# Changing an antibody against a nucleotidyltransferase domain

The target is a polymerase beta nucleotidyltransferase domain-containing protein from the Patescibacteria group, possibly just one domain of it. The site spans helices, strands and loops, mixing hydrophobic, polar and charged side chains.

Target sequence: MNHPLSKFQNQIDQIAKDNNITYLALFGSTARGDDNADSDVDLLVNFDKRLSLLDLIQVERNFSITFNRPVDLIPQDSLNKYVKPYIVNDLITLYDQR

Starting antibody Fv: VH: EVQLVESGGGLVQPGGSLRLSCAASGYTSKVYTDNWVRQAPGKGLEWVGMILPIVSLTRYNQKFKDRFTISVDKSKNTLYLQMNSLRAEDTAVYYCARDAAGSDNVYFAYWGQGTLVTVSS VL: DIQMTQSPSSLSASVGDRVTITCRASKTIDDDLAWYQQKPGKAPKLLIYSASSLQSGVPSRFSGSGSGTDFTLTISSLQPEDFATYYCQQDYELPFTFGQGTKVEIK

Predicted structure:
């Protein structure tokens, strides 16, 4: 898989498997290639089971430690119809077991 | 729980300008839609516009196009409404409102207490 | 813009009465409708979303029904704290629009 975070792919796969992630994609400035080292990493995520808020925060922290950057982990089902079109058009898939 | 507090209302002359603030506190989804809604004295509710911070997008009721600007300062968790070229009919209580997360729809689950703007000579 | 028309504009009722308020959209809006309660000097409070879903913390005497263009808010047994103005709101498309309100007064 060739993407901006491809050097972390093994860790991405492991975090995804450990947390029942079915889909993970990059969006935002990092996906567009106009980020810097301090920019947040924006991730869109689906799980096969609903997570508690605490579990979601822990998964987010695991990705942040892995990338050594702040991470915003966004469940796909949290998007309303006015936001959704502006995110889904620039996704880069990181993990897909749907 | 999200709490919203508006400020910056007051008396202003026609043609003047005013900036309203809405301070947000408490836990919130990272994806939210913040809205301004106004209510003239004794009248109904009117949507002014919204901001979708995650995608840096604003949308306005066309009635207010070019006179009102919505912005957010994420570091202060504060929503703004800049109102220019104010008219007597802009006299209203202005509310900030935030939608509930986890839905395809936008319905205003959280409201501030409102701030009064009076446009009068 | 989608116009939302509420009926009646006001009504008088007694504690214990069943109250019905209607909202009509100028075009189909599926079930993209919310109901709010507003008391004097206070911000609106969300009661019903998606036409029929009860918001957390709202008493079960409130219910919503309808789809398409015709929607109803029902209060099954009116309580003293229910005297307020009620608004419907569509979010089917921008701009979001509200009904003109229905004032429920004590008889």

All structures and binding outcomes here are computed, and none has been measured. Numbering runs sequentially along each chain rather than following an antibody scheme. Binder residues are labelled heavy or light, and all others belong to the target. The starting antibody is the first lead.

## Light Glu93Gln and Leu94Trp

Light Glu93 makes a backbone hydrogen bond to Tyr82, and light Leu94 rests against the same residue. In the model, this candidate appears to impair binding, so it is set aside.

The tryptophan still meets Tyr82, but the backbone bond disappears, as do two heavy-chain hydrogen bonds to Asn80. Added bulk may shift the antibody against this loop.

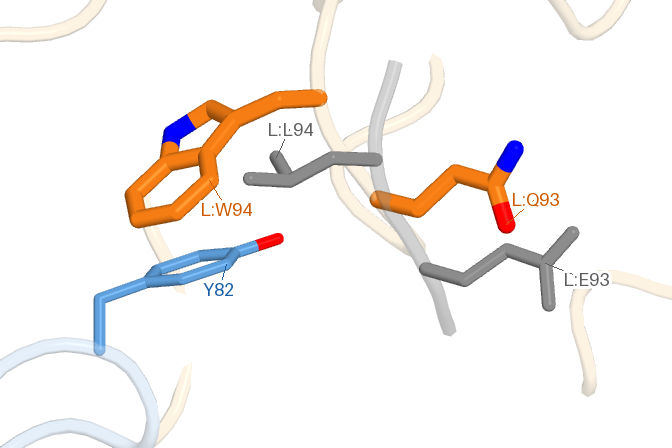
Light Leu94Trp and Glu93Gln beside Tyr82, with old side chains gray, new ones orange and target residues blue. Dashes in these pictures mark polar contacts in a single prediction; the text counts only contacts that most of the models share.

## Heavy Tyr27Asn and Asp104Val

Heavy Tyr27 touches Leu53, while heavy Asp104 pairs backbones with Lys81 and forms a salt bridge with Lys84. The candidate is predicted to engage the target less strongly than the current lead.

The backbone bond survives, but losing the Leu53 contact and the salt bridge probably carries a cost.

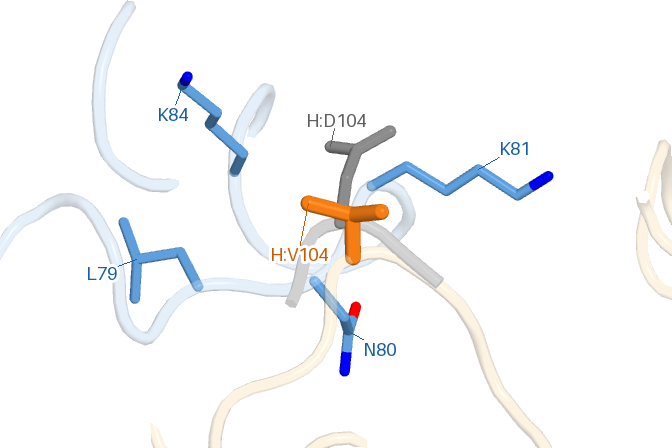
Heavy Asp104Val near Leu79, Asn80, Lys81 and Lys84.

## Heavy Val31Ser and Leu57Ile

Heavy Val31 sits against Ile74, Leu79 and Val83, and heavy Leu57 against Tyr86. Computed binding strength seems higher, and this candidate becomes the current lead.

The serine hydrogen-bonds to both the side chain and backbone of Ser78, while the isoleucine stays on Tyr86. A small hydroxyl group may suit this polar spot, though neither change is tested alone.

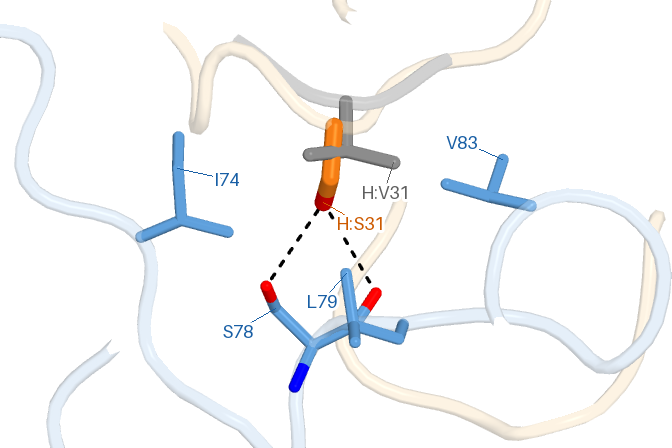
Heavy Val31Ser among Ile74, Ser78, Leu79 and Val83.

## Heavy Leu52Ile and Arg59Phe

Heavy Leu52 contacts Val83 and Tyr86, and heavy Arg59 hydrogen-bonds to Tyr86. The changes leave predicted binding about the same, so the current lead stays.

The isoleucine meets Tyr82 and Val83, and the phenylalanine lies against Tyr86. New packing may offset lost hydrogen bonding.

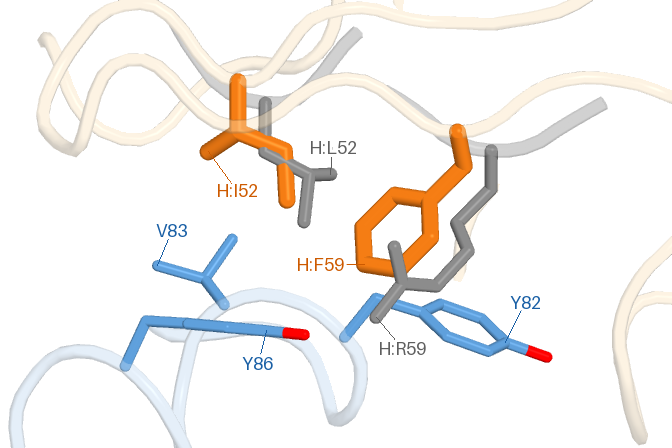
Heavy Leu52Ile and Arg59Phe with Tyr82, Val83 and Tyr86.

## Heavy Thr33Leu and Ile54Phe

Heavy Thr33 hydrogen-bonds to Asn80, and heavy Ile54 touches Phe27 and Asp72. As modelled, the pair appears to impair binding severely.

Both replacements only graze the target, and leucine has no hydroxyl for Asn80. The larger side chains probably fit poorly here.

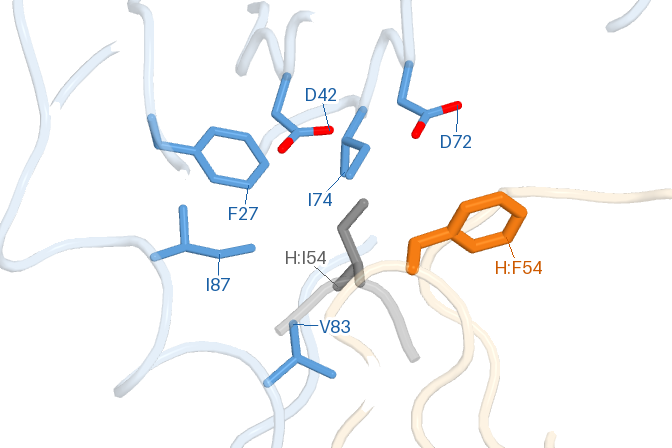
Heavy Ile54Phe near Phe27, Asp42, Asp72 and Ile74.

## Heavy Ala101Val and Asp104Asn

Heavy Ala101 has no consistent partner, while heavy Asp104 holds the Lys81 backbone and the Lys84 charge. This candidate is predicted to engage the target more strongly and becomes the current lead.

The valine reaches Ser78. The asparagine keeps the backbone bond, nestles against Lys81 and hydrogen-bonds to Lys84. Extra packing plausibly outweighs the missing salt bridge.

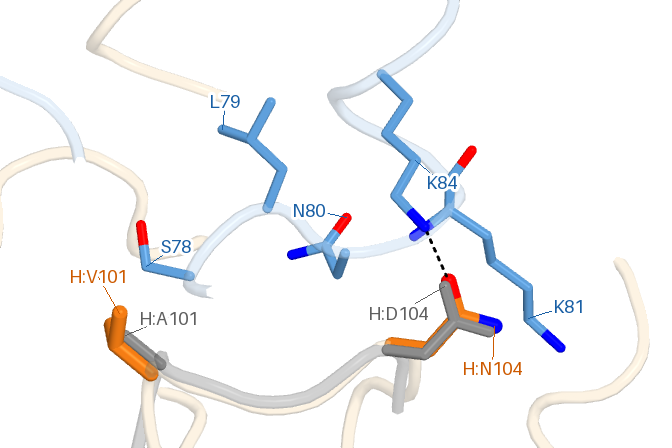
Heavy Asp104Asn and Ala101Val with Ser78, Lys81 and Lys84.

## Heavy Tyr27Met and Lys30Gln, light Tyr92Ile and Phe96Met

Heavy Tyr27 covers target Leu53 and Ile57, and heavy Lys30 forms salt bridges with Glu60 and Asp72. Light Tyr92 brushes Lys81 and Tyr82, and light Phe96 presses against Tyr82. Computed binding seems weaker than for the current lead.

Heavy Met27 adds a contact with Leu54, but both salt bridges vanish and light Met96 loses hold of Tyr82. These losses likely dominate.

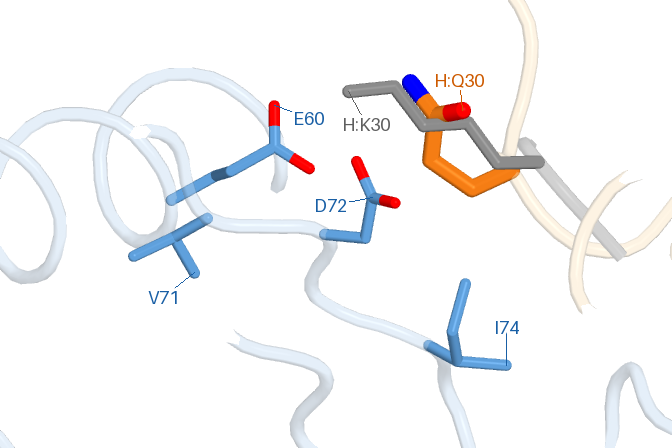
Heavy Lys30Gln near Glu60, Val71, Asp72 and Ile74.

## Heavy Ile54Val and Asn104Asp

Heavy Ile54 contacts Phe27, Asp72 and Ile74, and heavy Asn104 engages Lys81 and Lys84. Together the changes weaken predicted binding.

The aspartate restores the Lys84 salt bridge, but the shorter valine misses Phe27, and heavy Leu52 and Val55 leave Tyr86. Thinner hydrophobic coverage may be responsible.

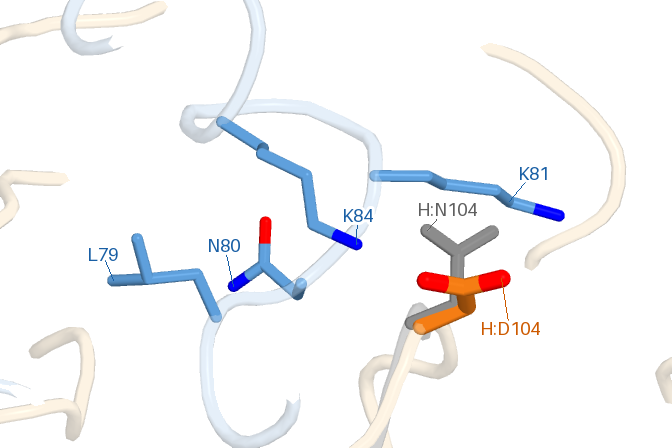
Heavy Asn104Asp beside Leu79, Asn80, Lys81 and Lys84.

## Heavy Val101Phe and light Asp91Gln

Heavy Val101 touches Ser78, and light Asp91 makes backbone hydrogen bonds to Lys81 and Tyr82. In the model, this candidate appears to impair binding greatly.

The phenylalanine leaves Ser78 and merely skims Arg50. The glutamine keeps its backbone bonds, although light Glu93 loses its own. Excess bulk and the removal of a negative charge near Lys81 could both contribute.

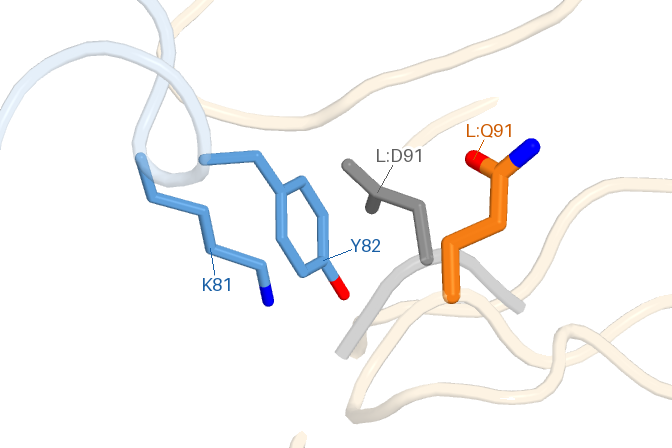
Light Asp91Gln with Lys81 and Tyr82.

## Heavy Ile54Val, Ile57Leu and Asn104Asp, light Phe96Leu

Heavy Ile54 meets Phe27, Asp72 and Ile74, and heavy Asn104 meets Lys81 and Lys84. Heavy Ile57 rests on Tyr86, and light Phe96 on Tyr82. The candidate is expected to engage the target more strongly and becomes the current lead.

Heavy Leu57 now spans Val83 and Tyr86, and light Leu96 retains Tyr82. The other two changes lower predicted binding as a pair, so one or both leucines apparently tip the balance, perhaps through better packing.

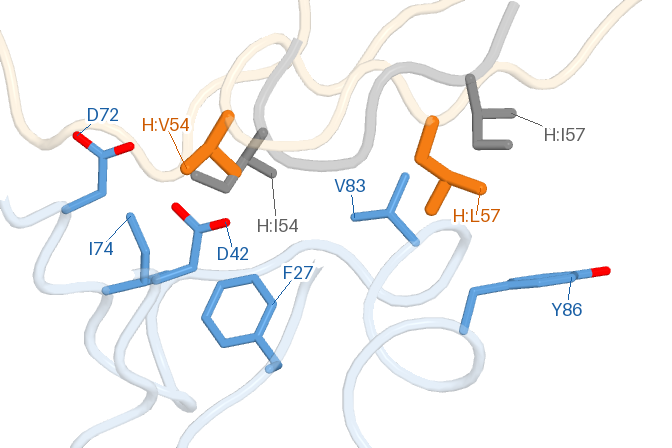
Heavy Ile54Val and Ile57Leu with Phe27, Asp72, Ile74, Val83 and Tyr86.

## Heavy Ser31Leu, Leu52Gln and Leu57Pro, light Leu94Val

Heavy Ser31 hydrogen-bonds to Ser78. Heavy Leu52 and Leu57 together cover Leu79, Val83, Tyr86 and Ile87, and light Leu94 touches Tyr82. Predicted binding strength seems lower than for the current lead.

Heavy Leu31 trades Ser78 for Leu56, the glutamine loses Ile87, and the proline loses Val83. A missing hydrogen bond and a polar amide on a hydrophobic patch are plausible causes.

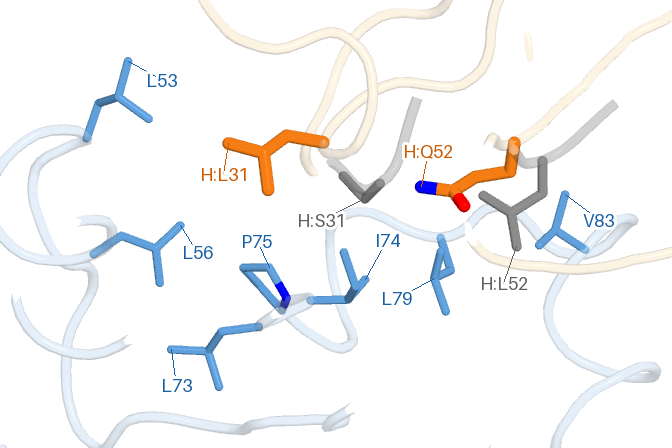
Heavy Ser31Leu and Leu52Gln near Leu56, Ile74, Leu79 and Val83.

## Heavy Ser31Val and Thr33Asp

Heavy Ser31 bonds to Ser78, while heavy Thr33 bonds to Asn80 and touches Val83. The changes sharply weaken computed binding.

The valine contacts Ile74 and Ser78 without a hydrogen bond. The aspartate keeps Asn80 but loses Val83, and partly burying its charge may be costly.

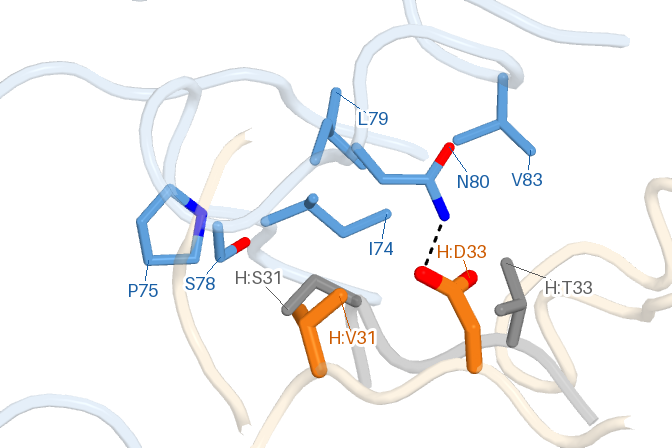
Heavy Ser31Val and Thr33Asp with Ile74, Ser78, Asn80 and Val83.

## Heavy Lys30Leu and light Leu96Val

Heavy Lys30 pairs with Glu60 and Asp72, and light Leu96 contacts Tyr82. As modelled, these changes appear to impair binding.

Heavy Leu30 finds Leu56 but cannot form salt bridges, and light Val96 seems too short to hold Tyr82. Either loss could matter.

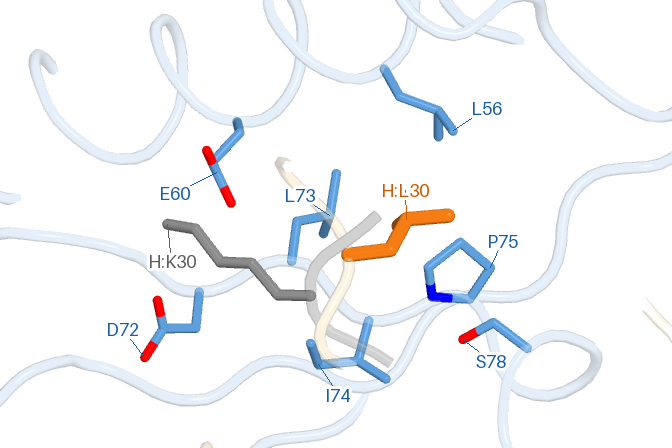
Heavy Lys30Leu near Leu56, Glu60 and Asp72.

## Heavy Thr33Val and Leu57Ile

Heavy Thr33 engages Asn80 and Val83, and heavy Leu57 spans Val83 and Tyr86. This candidate is predicted to engage the target far less strongly than the current lead.

Packing persists at both positions, but Asn80 loses its hydrogen bonds to heavy positions 33 and 99. Valine resembles threonine without the hydroxyl, and an earlier lead tolerates heavy Ile57, so the missing hydroxyl is the likelier, though unproven, cause.

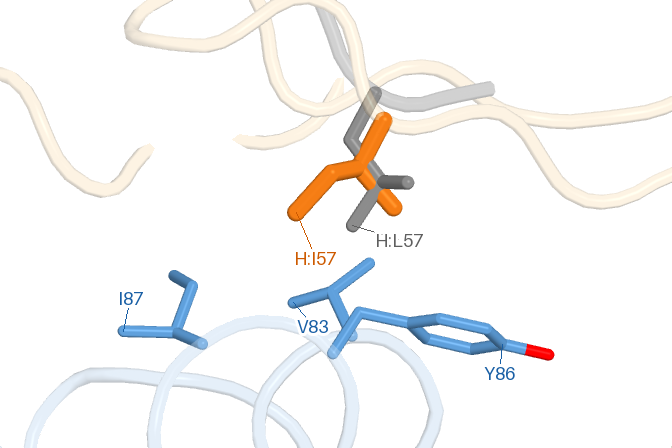
Heavy Leu57Ile beside Val83, Tyr86 and Ile87.

## Heavy Ser31Thr and light Tyr92Asp

Heavy Ser31 hydrogen-bonds to Ser78, and light Tyr92 lightly brushes Lys81 and Tyr82. Computed binding seems weaker than for the current lead.

The threonine touches Ser78 without bonding to it, and the aspartate remains peripheral. The extra methyl group may misalign the hydroxyl.

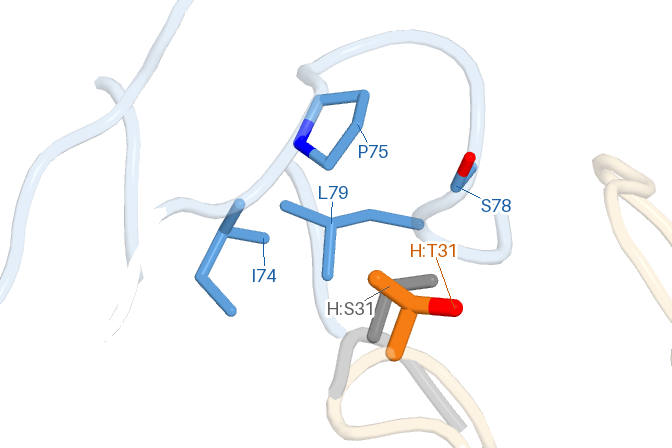
Heavy Ser31Thr with Ile74, Pro75, Ser78 and Leu79.

## The final design

The best design overall carries heavy Val31Ser, Ile54Val and Ala101Val with light Phe96Leu. Heavy positions 57 and 104 return to their starting residues. It is predicted to bind far better than the starting antibody, with a confidently modelled interface.

Final sequence: VH: EVQLVESGGGLVQPGGSLRLSCAASGYTSKSYTDNWVRQAPGKGLEWVGMILPVVSLTRYNQKFKDRFTISVDKSKNTLYLQMNSLRAEDTAVYYCARDAVGSDNVYFAYWGQGTLVTVSS VL: DIQMTQSPSSLSASVGDRVTITCRASKTIDDDLAWYQQKPGKAPKLLIYSASSLQSGVPSRFSGSGSGTDFTLTISSLQPEDFATYYCQQDYELPLTFGQGTKVEIK

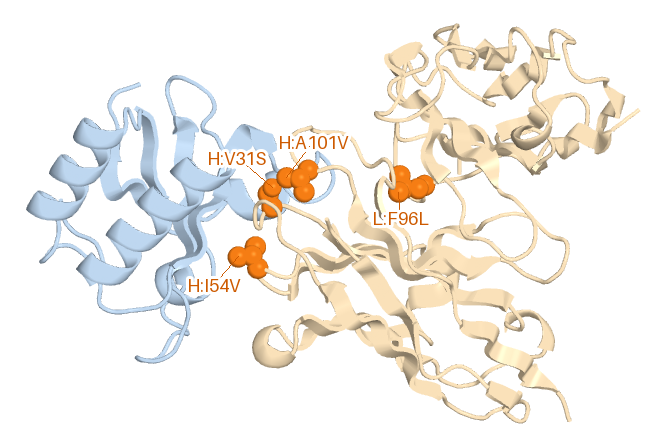
The final complex, with the target pale blue, the binder pale orange and side chains that differ from the start as orange spheres.

## What this target wants

The predictions favor precise polar contacts from Ser78 to Lys81: serine at heavy 31 for Ser78, heavy Thr33 and Asp99 for Asn80, and light Asp32 and Asp91 for Lys81. They also favor lysine at heavy 30 opposite Glu60 and Asp72. Heavy 104 accepts aspartate or asparagine, depending on the accompanying changes.

Around these anchors, medium-sized hydrophobic side chains fare well: leucines at heavy 52 and 57 over Val83 and its neighbours, leucines at light 94 and 96 against Tyr82, and valine at heavy 101.

The predictions disfavor candidates that remove the heavy 33 hydroxyl, neutralize heavy 30 or light 91, or put large aromatics at heavy 54, heavy 101 or light 94. Because every candidate combines changes, these preferences for single positions remain inferences.